Interviewer: One glutamate on a helix of the target has three antibody side chains gathered around it. The target is the crossover junction endodeoxyribonuclease RuvC from Katanobacteria: MILFGVDPGTATTGYGVVSADSDGLMTSIDYGQIKTSKDLLMTERLWRIYNSTKVLVQKHKPDVMIVEQIFFNTNTKTAITVGQSRGIILLVAGEHKIPVFEYTALQAKMVLTGYGRSEKEVVRAKVAEFLNIKTTIKPIDASDALAIAICHGIKVLSKS

The starting binder is an antibody Fv: VH: DVQLQESGPGLVKPSQSLSLTCSVTGYKILPFLISSWIRQFPGNKLEWMGYILTNGNENFNPSLKSRFSITRDTSKNQFFLKLNSVTTEDTATYYCTRNLFLNDYFEFWGQGTSVTVSS VL: DIQLTQTTSSLSASLGDRVTISCRASQDIKDRLNWYQQKPDGTVKLLIYYTSNLQSGVPSRFTASGSGRDYSLAISNLEQEDIATYFCQQGYNSLYTFGGGTKLEIK

Co-folded model of the target and the binder:
Amino acid sequence: MILFGVDPGTATTGYGVVSADSDGLMTSIDYGQIKTSKDLLMTERLWRIYNSTKVLVQKHKPDVMIVEQIFFNTNTKTAITVGQSRGIILLVAGEHKIPVFEYTALQAKMVLTGYGRSEKEVVRAKVAEFLNIKTTIKPIDASDALAIAICHGIKVLSKS
Amino acid sequence: DVQLQESGPGLVKPSQSLSLTCSVTGYKILPFLISSWIRQFPGNKLEWMGYILTNGNENFNPSLKSRFSITRDTSKNQFFLKLNSVTTEDTATYYCTRNLFLNDYFEFWGQGTSVTVSS
Amino acid sequence: DIQLTQTTSSLSASLGDRVTISCRASQDIKDRLNWYQQKPDGTVKLLIYYTSNLQSGVPSRFTASGSGRDYSLAISNLEQEDIATYFCQQGYNSLYTFGGGTKLEIK
């Protein structure tokens, strides 16, 4: 099973691709970020996010996409811009008929550390250990995307 | 609801290998991500022996050197301790533990099994 | 190795009392301190994780606090079932270590 984790954003979108077998062994296939310049028009930024996500989906042919769940807060502008990039990512999933699952940062931290308020550096270290990654995962947004992919992989195993 | 139970011989001769089994019963919503062994010496001192993750990654107490290993049988929901070249200093109560998460504390404990190393 | 010291090896108290058990680490462990109860029959359970978080199913009369090197477990309104040995454990580094234990007896 190929899991494609995505942490949406306009300036940076983190992604992580994880292979999970029937025994629960998970390995990292790919991870990184999609960057767009703040000097670009939003229409151009969204177009680049779409094409980069499509390239990753076509390359890795994931069985599922996992997206960080948006938490609505008082910053309406940030919620709208993240929602726009998230909508583009969901469109790619729909275009390729990939089922989508959602997890919060809290859920991922709980799975990876046993504590929902863990610092991101602690979470990153656990992601690296679990996926057998020998170097520091860069950027941190890629670690976040890998973490939600792991969270989903664990949930799927619990159902069998 | 979840229960862990250690099993194996209560008496082992010096220089032989100790083998213990941890069995799990009861309902759980999530798979265990960590399987660990902890022992308690006469005099109550607790020693963490090591763990294995569901991905096979291991972390063992250096005090055990290369004598210690953990193996698993996922089809039976069991995991095993093997400790080679035992001495009387390996006399202890052995606990298995499992965690639902990749945490640094021990969530579910077995009942403990007493092992004596003696001629 | 990170050493954990529980200077009081044994405590005696009356039903209804409040007791405090201390644990001191040999270095700053960044709040990565957990507490366990071992009953006289040898059964062990987690009480507190990450300094002060109460494990599900543990009575609210158990509380804990601390930071840096110094941590404590408090038991209010002591009951007969609280007769046990209490251990601290650090999860700061990958070589997990335990304190020596504090045995609690009821007069």

How do they meet?

Designer: That is target Glu129, numbering sequentially along each chain. Heavy Tyr51 hydrogen-bonds to it, heavy Leu53 rests against it, and heavy Asn57 bonds to its backbone. Nearby, heavy Asp104 forms a salt bridge with target Lys126. These structures, like every gain, loss or tie we discuss, are computed rather than measured.

Interviewer: Does heavy T54S + light R32Y reduce binding?

Designer: Yes, predicted binding falls sharply. Originally, heavy Thr54 grazes target Gly24 and Phe130, and light Arg32 grazes target Val122. The variant cannot be placed reliably on the target, so there are no new contacts to interpret, and neither substitution can be singled out.

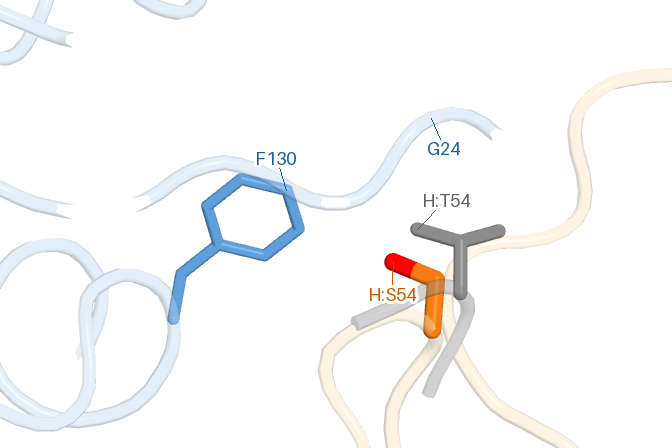
Heavy T54S beside target Gly24 and Phe130, with the old side chain gray, the new one orange and target residues blue. In every panel, a dashed line is a polar contact in that particular model; only those that persist from model to model count as bonds in the text.

Interviewer: Heavy E58T + heavy N103G binds about as well as the start. True or false?

Designer: False; it is predicted to bind better and becomes the incumbent, the design to build on. Heavy position 58 has no lasting target contact either way. At heavy position 103, glycine keeps asparagine's faint contact with target Thr113 and Gly114 but loses that with target Lys126. These contacts don't explain the gain.

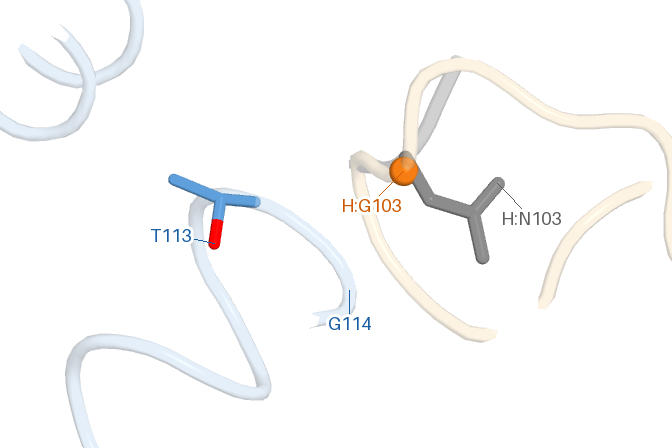
Heavy N103G with target Thr113 and Gly114.

Interviewer: Heavy L53Y + heavy F101L: good idea or bad?

Designer: Bad; modelled binding drops. The tyrosine adds a hydrogen bond to target Glu129. The leucine keeps phenylalanine's contacts with target Met110 and Val111 and adds target Gly114. Extra contacts need not mean a better fit.

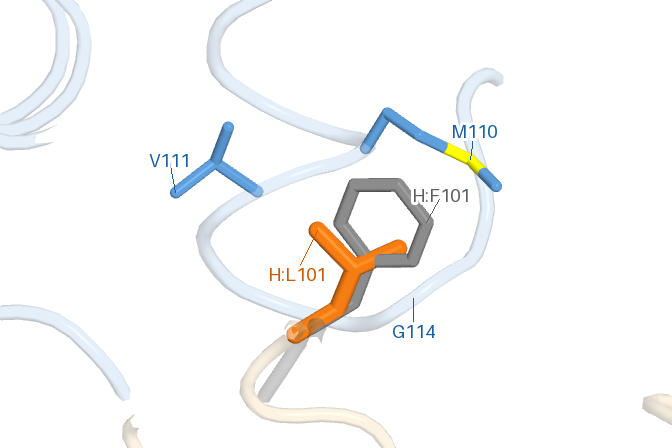
Heavy F101L with target Met110, Val111 and Gly114.

Interviewer: Does heavy G103S reduce binding?

Designer: No, it increases predicted binding and is carried forward. Like glycine, serine brushes target Thr113 and Gly114, and it also reaches target Lys126, though heavy Leu30 loses contact with target Ser158. Asparagine reached that lysine too, so reach alone is an unlikely explanation. Perhaps serine steadies CDR-H3 more than glycine while taking less room than asparagine.

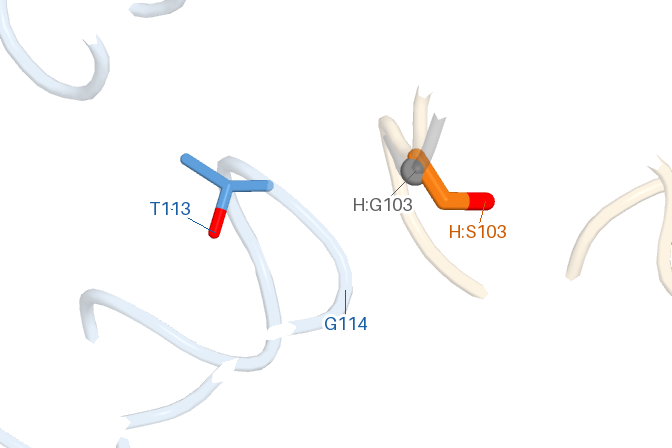
Heavy G103S with target Thr113 and Gly114.

Interviewer: Heavy L53Y + light R32Y and the incumbent bind about equally. True or false?

Designer: False; the variant is predicted to bind far worse. In the incumbent, heavy Leu53 lies against target Glu129, and light Arg32 against target Val122. With both tyrosines, no trustworthy arrangement of the complex emerges.

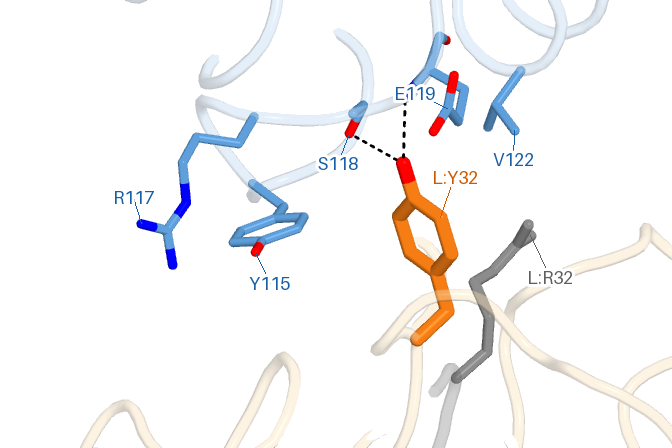
Light R32Y with target Tyr115, Arg117, Ser118, Glu119 and Val122.

Interviewer: And light R32Y alone, good idea or bad?

Designer: Bad; computed affinity falls steeply. Arginine nestles against target Val122, whereas tyrosine only skims it. A rigid ring may be unable to follow the flexible arginine's path, and losing the positive charge could also matter.

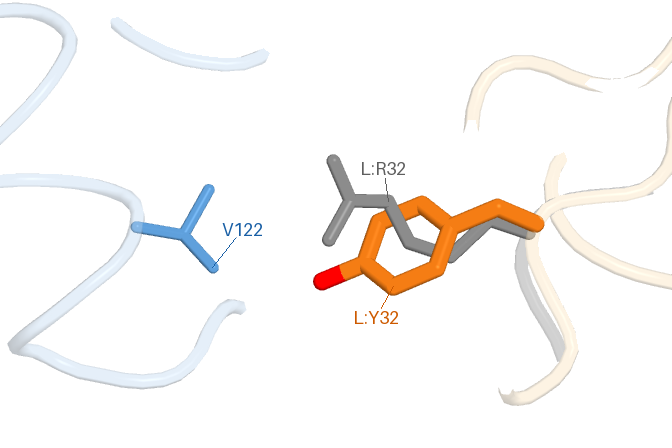
Light R32Y with target Val122.

Interviewer: Does heavy L53Y alone weaken binding?

Designer: Yes, greatly, in the prediction. Tyrosine keeps leucine's packing against target Glu129, extends to target Phe130, and hydrogen-bonds to target Lys126 and Glu129. That looks attractive, so the contacts don't account for the loss. Possibly the larger ring strains the surrounding polar network.

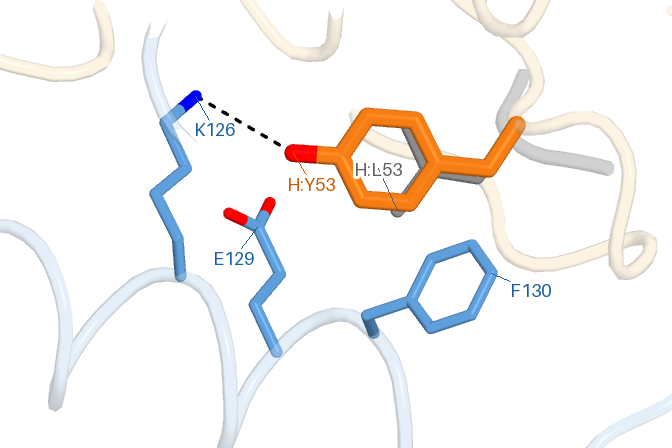
Heavy L53Y with target Lys126, Glu129 and Phe130.

Interviewer: With heavy Ser103 now present, heavy L53Y + heavy F101L matches the incumbent. True or false?

Designer: False; expected binding is much weaker. The tyrosine again bonds to target Glu129. At heavy position 101, leucine keeps target Gly114 but trades target Met110 for Val111. Heavy Pro31 picks up target Leu157 and light Tyr49 picks up target Met110, without rescuing the design.

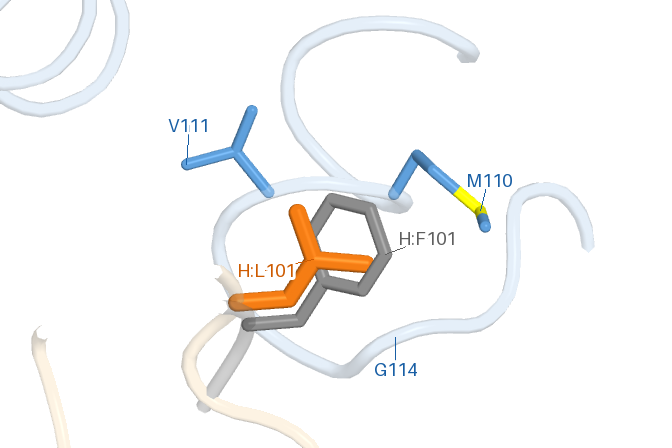
Heavy F101L with target Met110, Val111 and Gly114.

Interviewer: Is heavy Y105V a good idea or a bad one?

Designer: A bad one; predicted binding drops a long way. Tyrosine sits against target Gly114 and hydrogen-bonds to its backbone, while valine, short and without a hydroxyl, makes no stable contact. Heavy Phe101 leaves target Met110 and Gly114, it and heavy Leu102 meet target Ile154, and heavy Pro31 loses target Ser158. That suggests the tyrosine positions the whole loop.

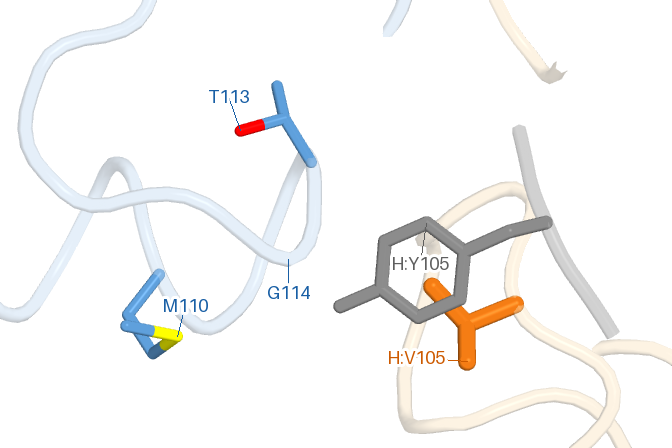
Heavy Y105V with target Met110, Thr113 and Gly114.

Interviewer: Does heavy L100K reduce binding?

Designer: No, modelled binding holds. Neither leucine nor lysine consistently touches the target, which may be why the charge is tolerated. The incumbent stays.

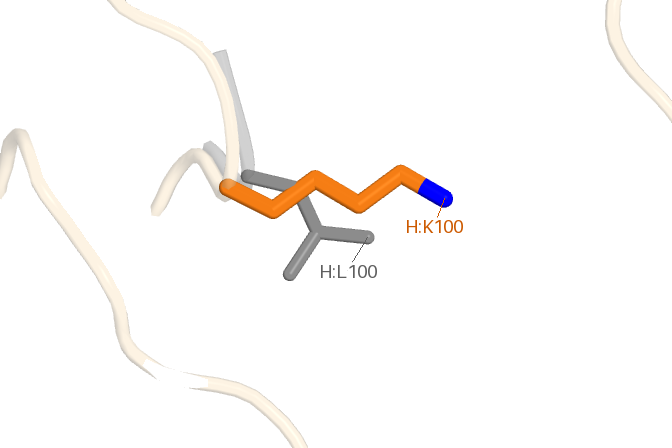
Heavy L100K, with no target residue close enough to draw.

Interviewer: Heavy L53Y + heavy T54S binds about as well as the incumbent. True or false?

Designer: False; it is predicted to bind worse. Serine grazes target Gly24 and Phe130 just as threonine does. The tyrosine gains its bond to target Glu129, but heavy Asn55 loses one to that residue's backbone, possibly a poor exchange.

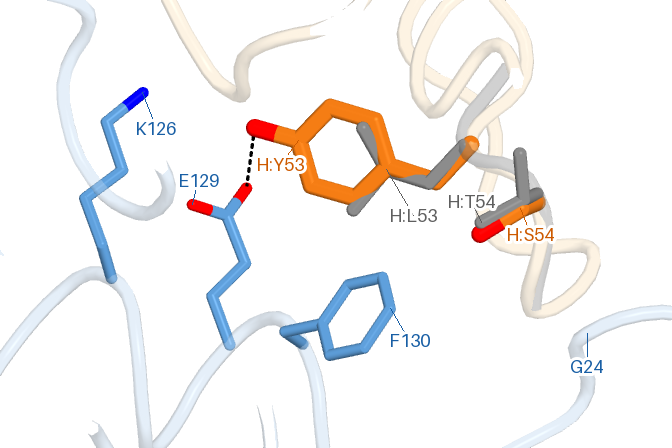
Heavy L53Y + heavy T54S with target Gly24, Lys126, Glu129 and Phe130.

Interviewer: Light Y92R: good idea or bad?

Designer: Neither, really. Computed binding holds steady, and the substitution is not kept. Neither side chain engages the target persistently, so there is probably little to gain or lose.

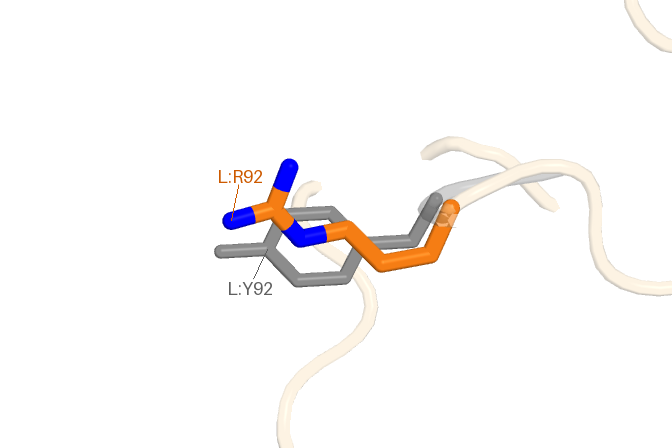
Light Y92R, with no target residue close enough to draw.

Interviewer: Does heavy L53Y + light Y92R reduce binding?

Designer: Yes, the predicted loss is large. Light position 92 remains disengaged, while the new tyrosine bonds to target Glu129 and leans on target Phe130. Heavy Thr54 and Asn55 also settle against that phenylalanine, and heavy Asn57 against target Asn132, but heavy Asn55 again loses its bond to the target Glu129 backbone. The single substitutions point to heavy L53Y as the cause.

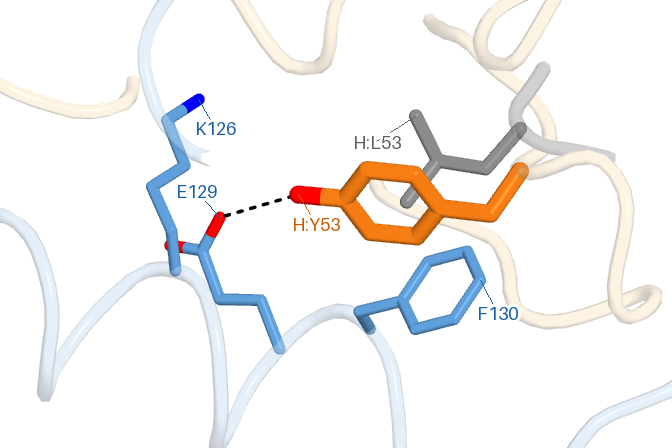
Heavy L53Y with target Lys126, Glu129 and Phe130.

Interviewer: Heavy S103G + light Y92R and the incumbent bind about equally. True or false?

Designer: False; modelled binding is weaker. Glycine gives up serine's faint contact with target Lys126, and heavy Phe101 comes off target Gly114. Light position 92 still makes no regular contact, and its substitution alone is neutral, so losing the serine is the likely cost.

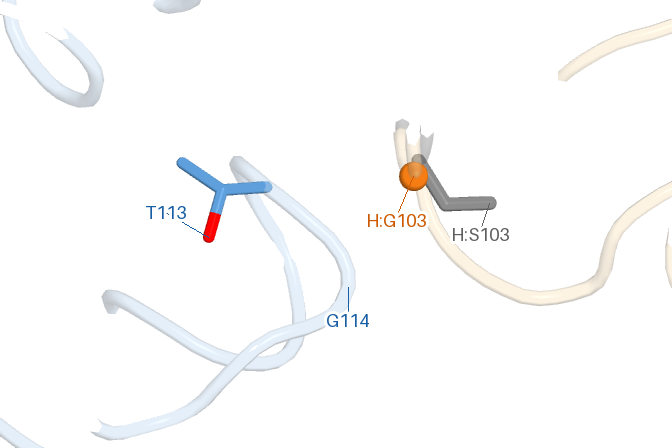
Heavy S103G with target Thr113 and Gly114.

Interviewer: Which design comes out best?

Designer: Heavy E58T + heavy N103S, predicted to bind far better than the start, with a confidently modelled interface: VH: DVQLQESGPGLVKPSQSLSLTCSVTGYKILPFLISSWIRQFPGNKLEWMGYILTNGNTNFNPSLKSRFSITRDTSKNQFFLKLNSVTTEDTATYYCTRNLFLSDYFEFWGQGTSVTVSS VL: DIQLTQTTSSLSASLGDRVTISCRASQDIKDRLNWYQQKPDGTVKLLIYYTSNLQSGVPSRFTASGSGRDYSLAISNLEQEDIATYFCQQGYNSLYTFGGGTKLEIK

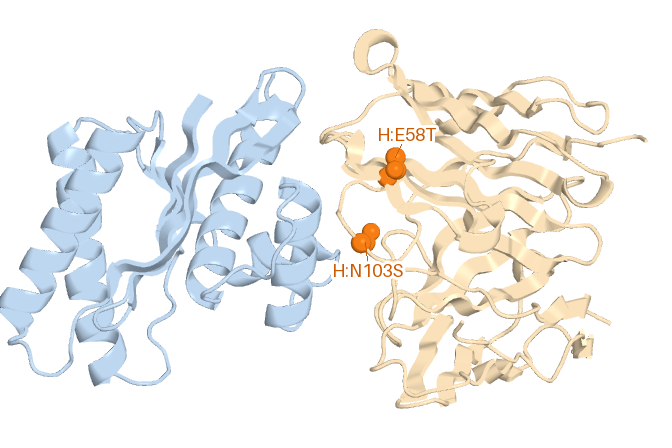
The final complex, target pale blue and binder pale orange, with heavy E58T + heavy N103S as orange spheres.

Interviewer: What does this target want from a binder?

Designer: Around target Glu129 and Phe130, the predictions favor a compact, nonpolar heavy Leu53 among the hydrogen-bonding heavy Tyr51, Asn55 and Asn57. In CDR-H3, they favor a small, polar heavy Ser103 and the long reach of heavy Tyr105 to the target Gly114 backbone. Against target Val122, they favor flexible light Arg32.

The modelled interface also rests on heavy Phe101 against target Met110, heavy Leu102 pairing backbones with target Val111, heavy Asp104 countering target Lys126, and light Tyr50 against target Tyr115, though no design isolates their contributions.

The predictions argue against tyrosine at heavy 53 or light 32, valine at heavy 105, and a return to glycine at heavy 103. Positive charge at heavy 100 or light 92 is tolerated but brings no expected gain.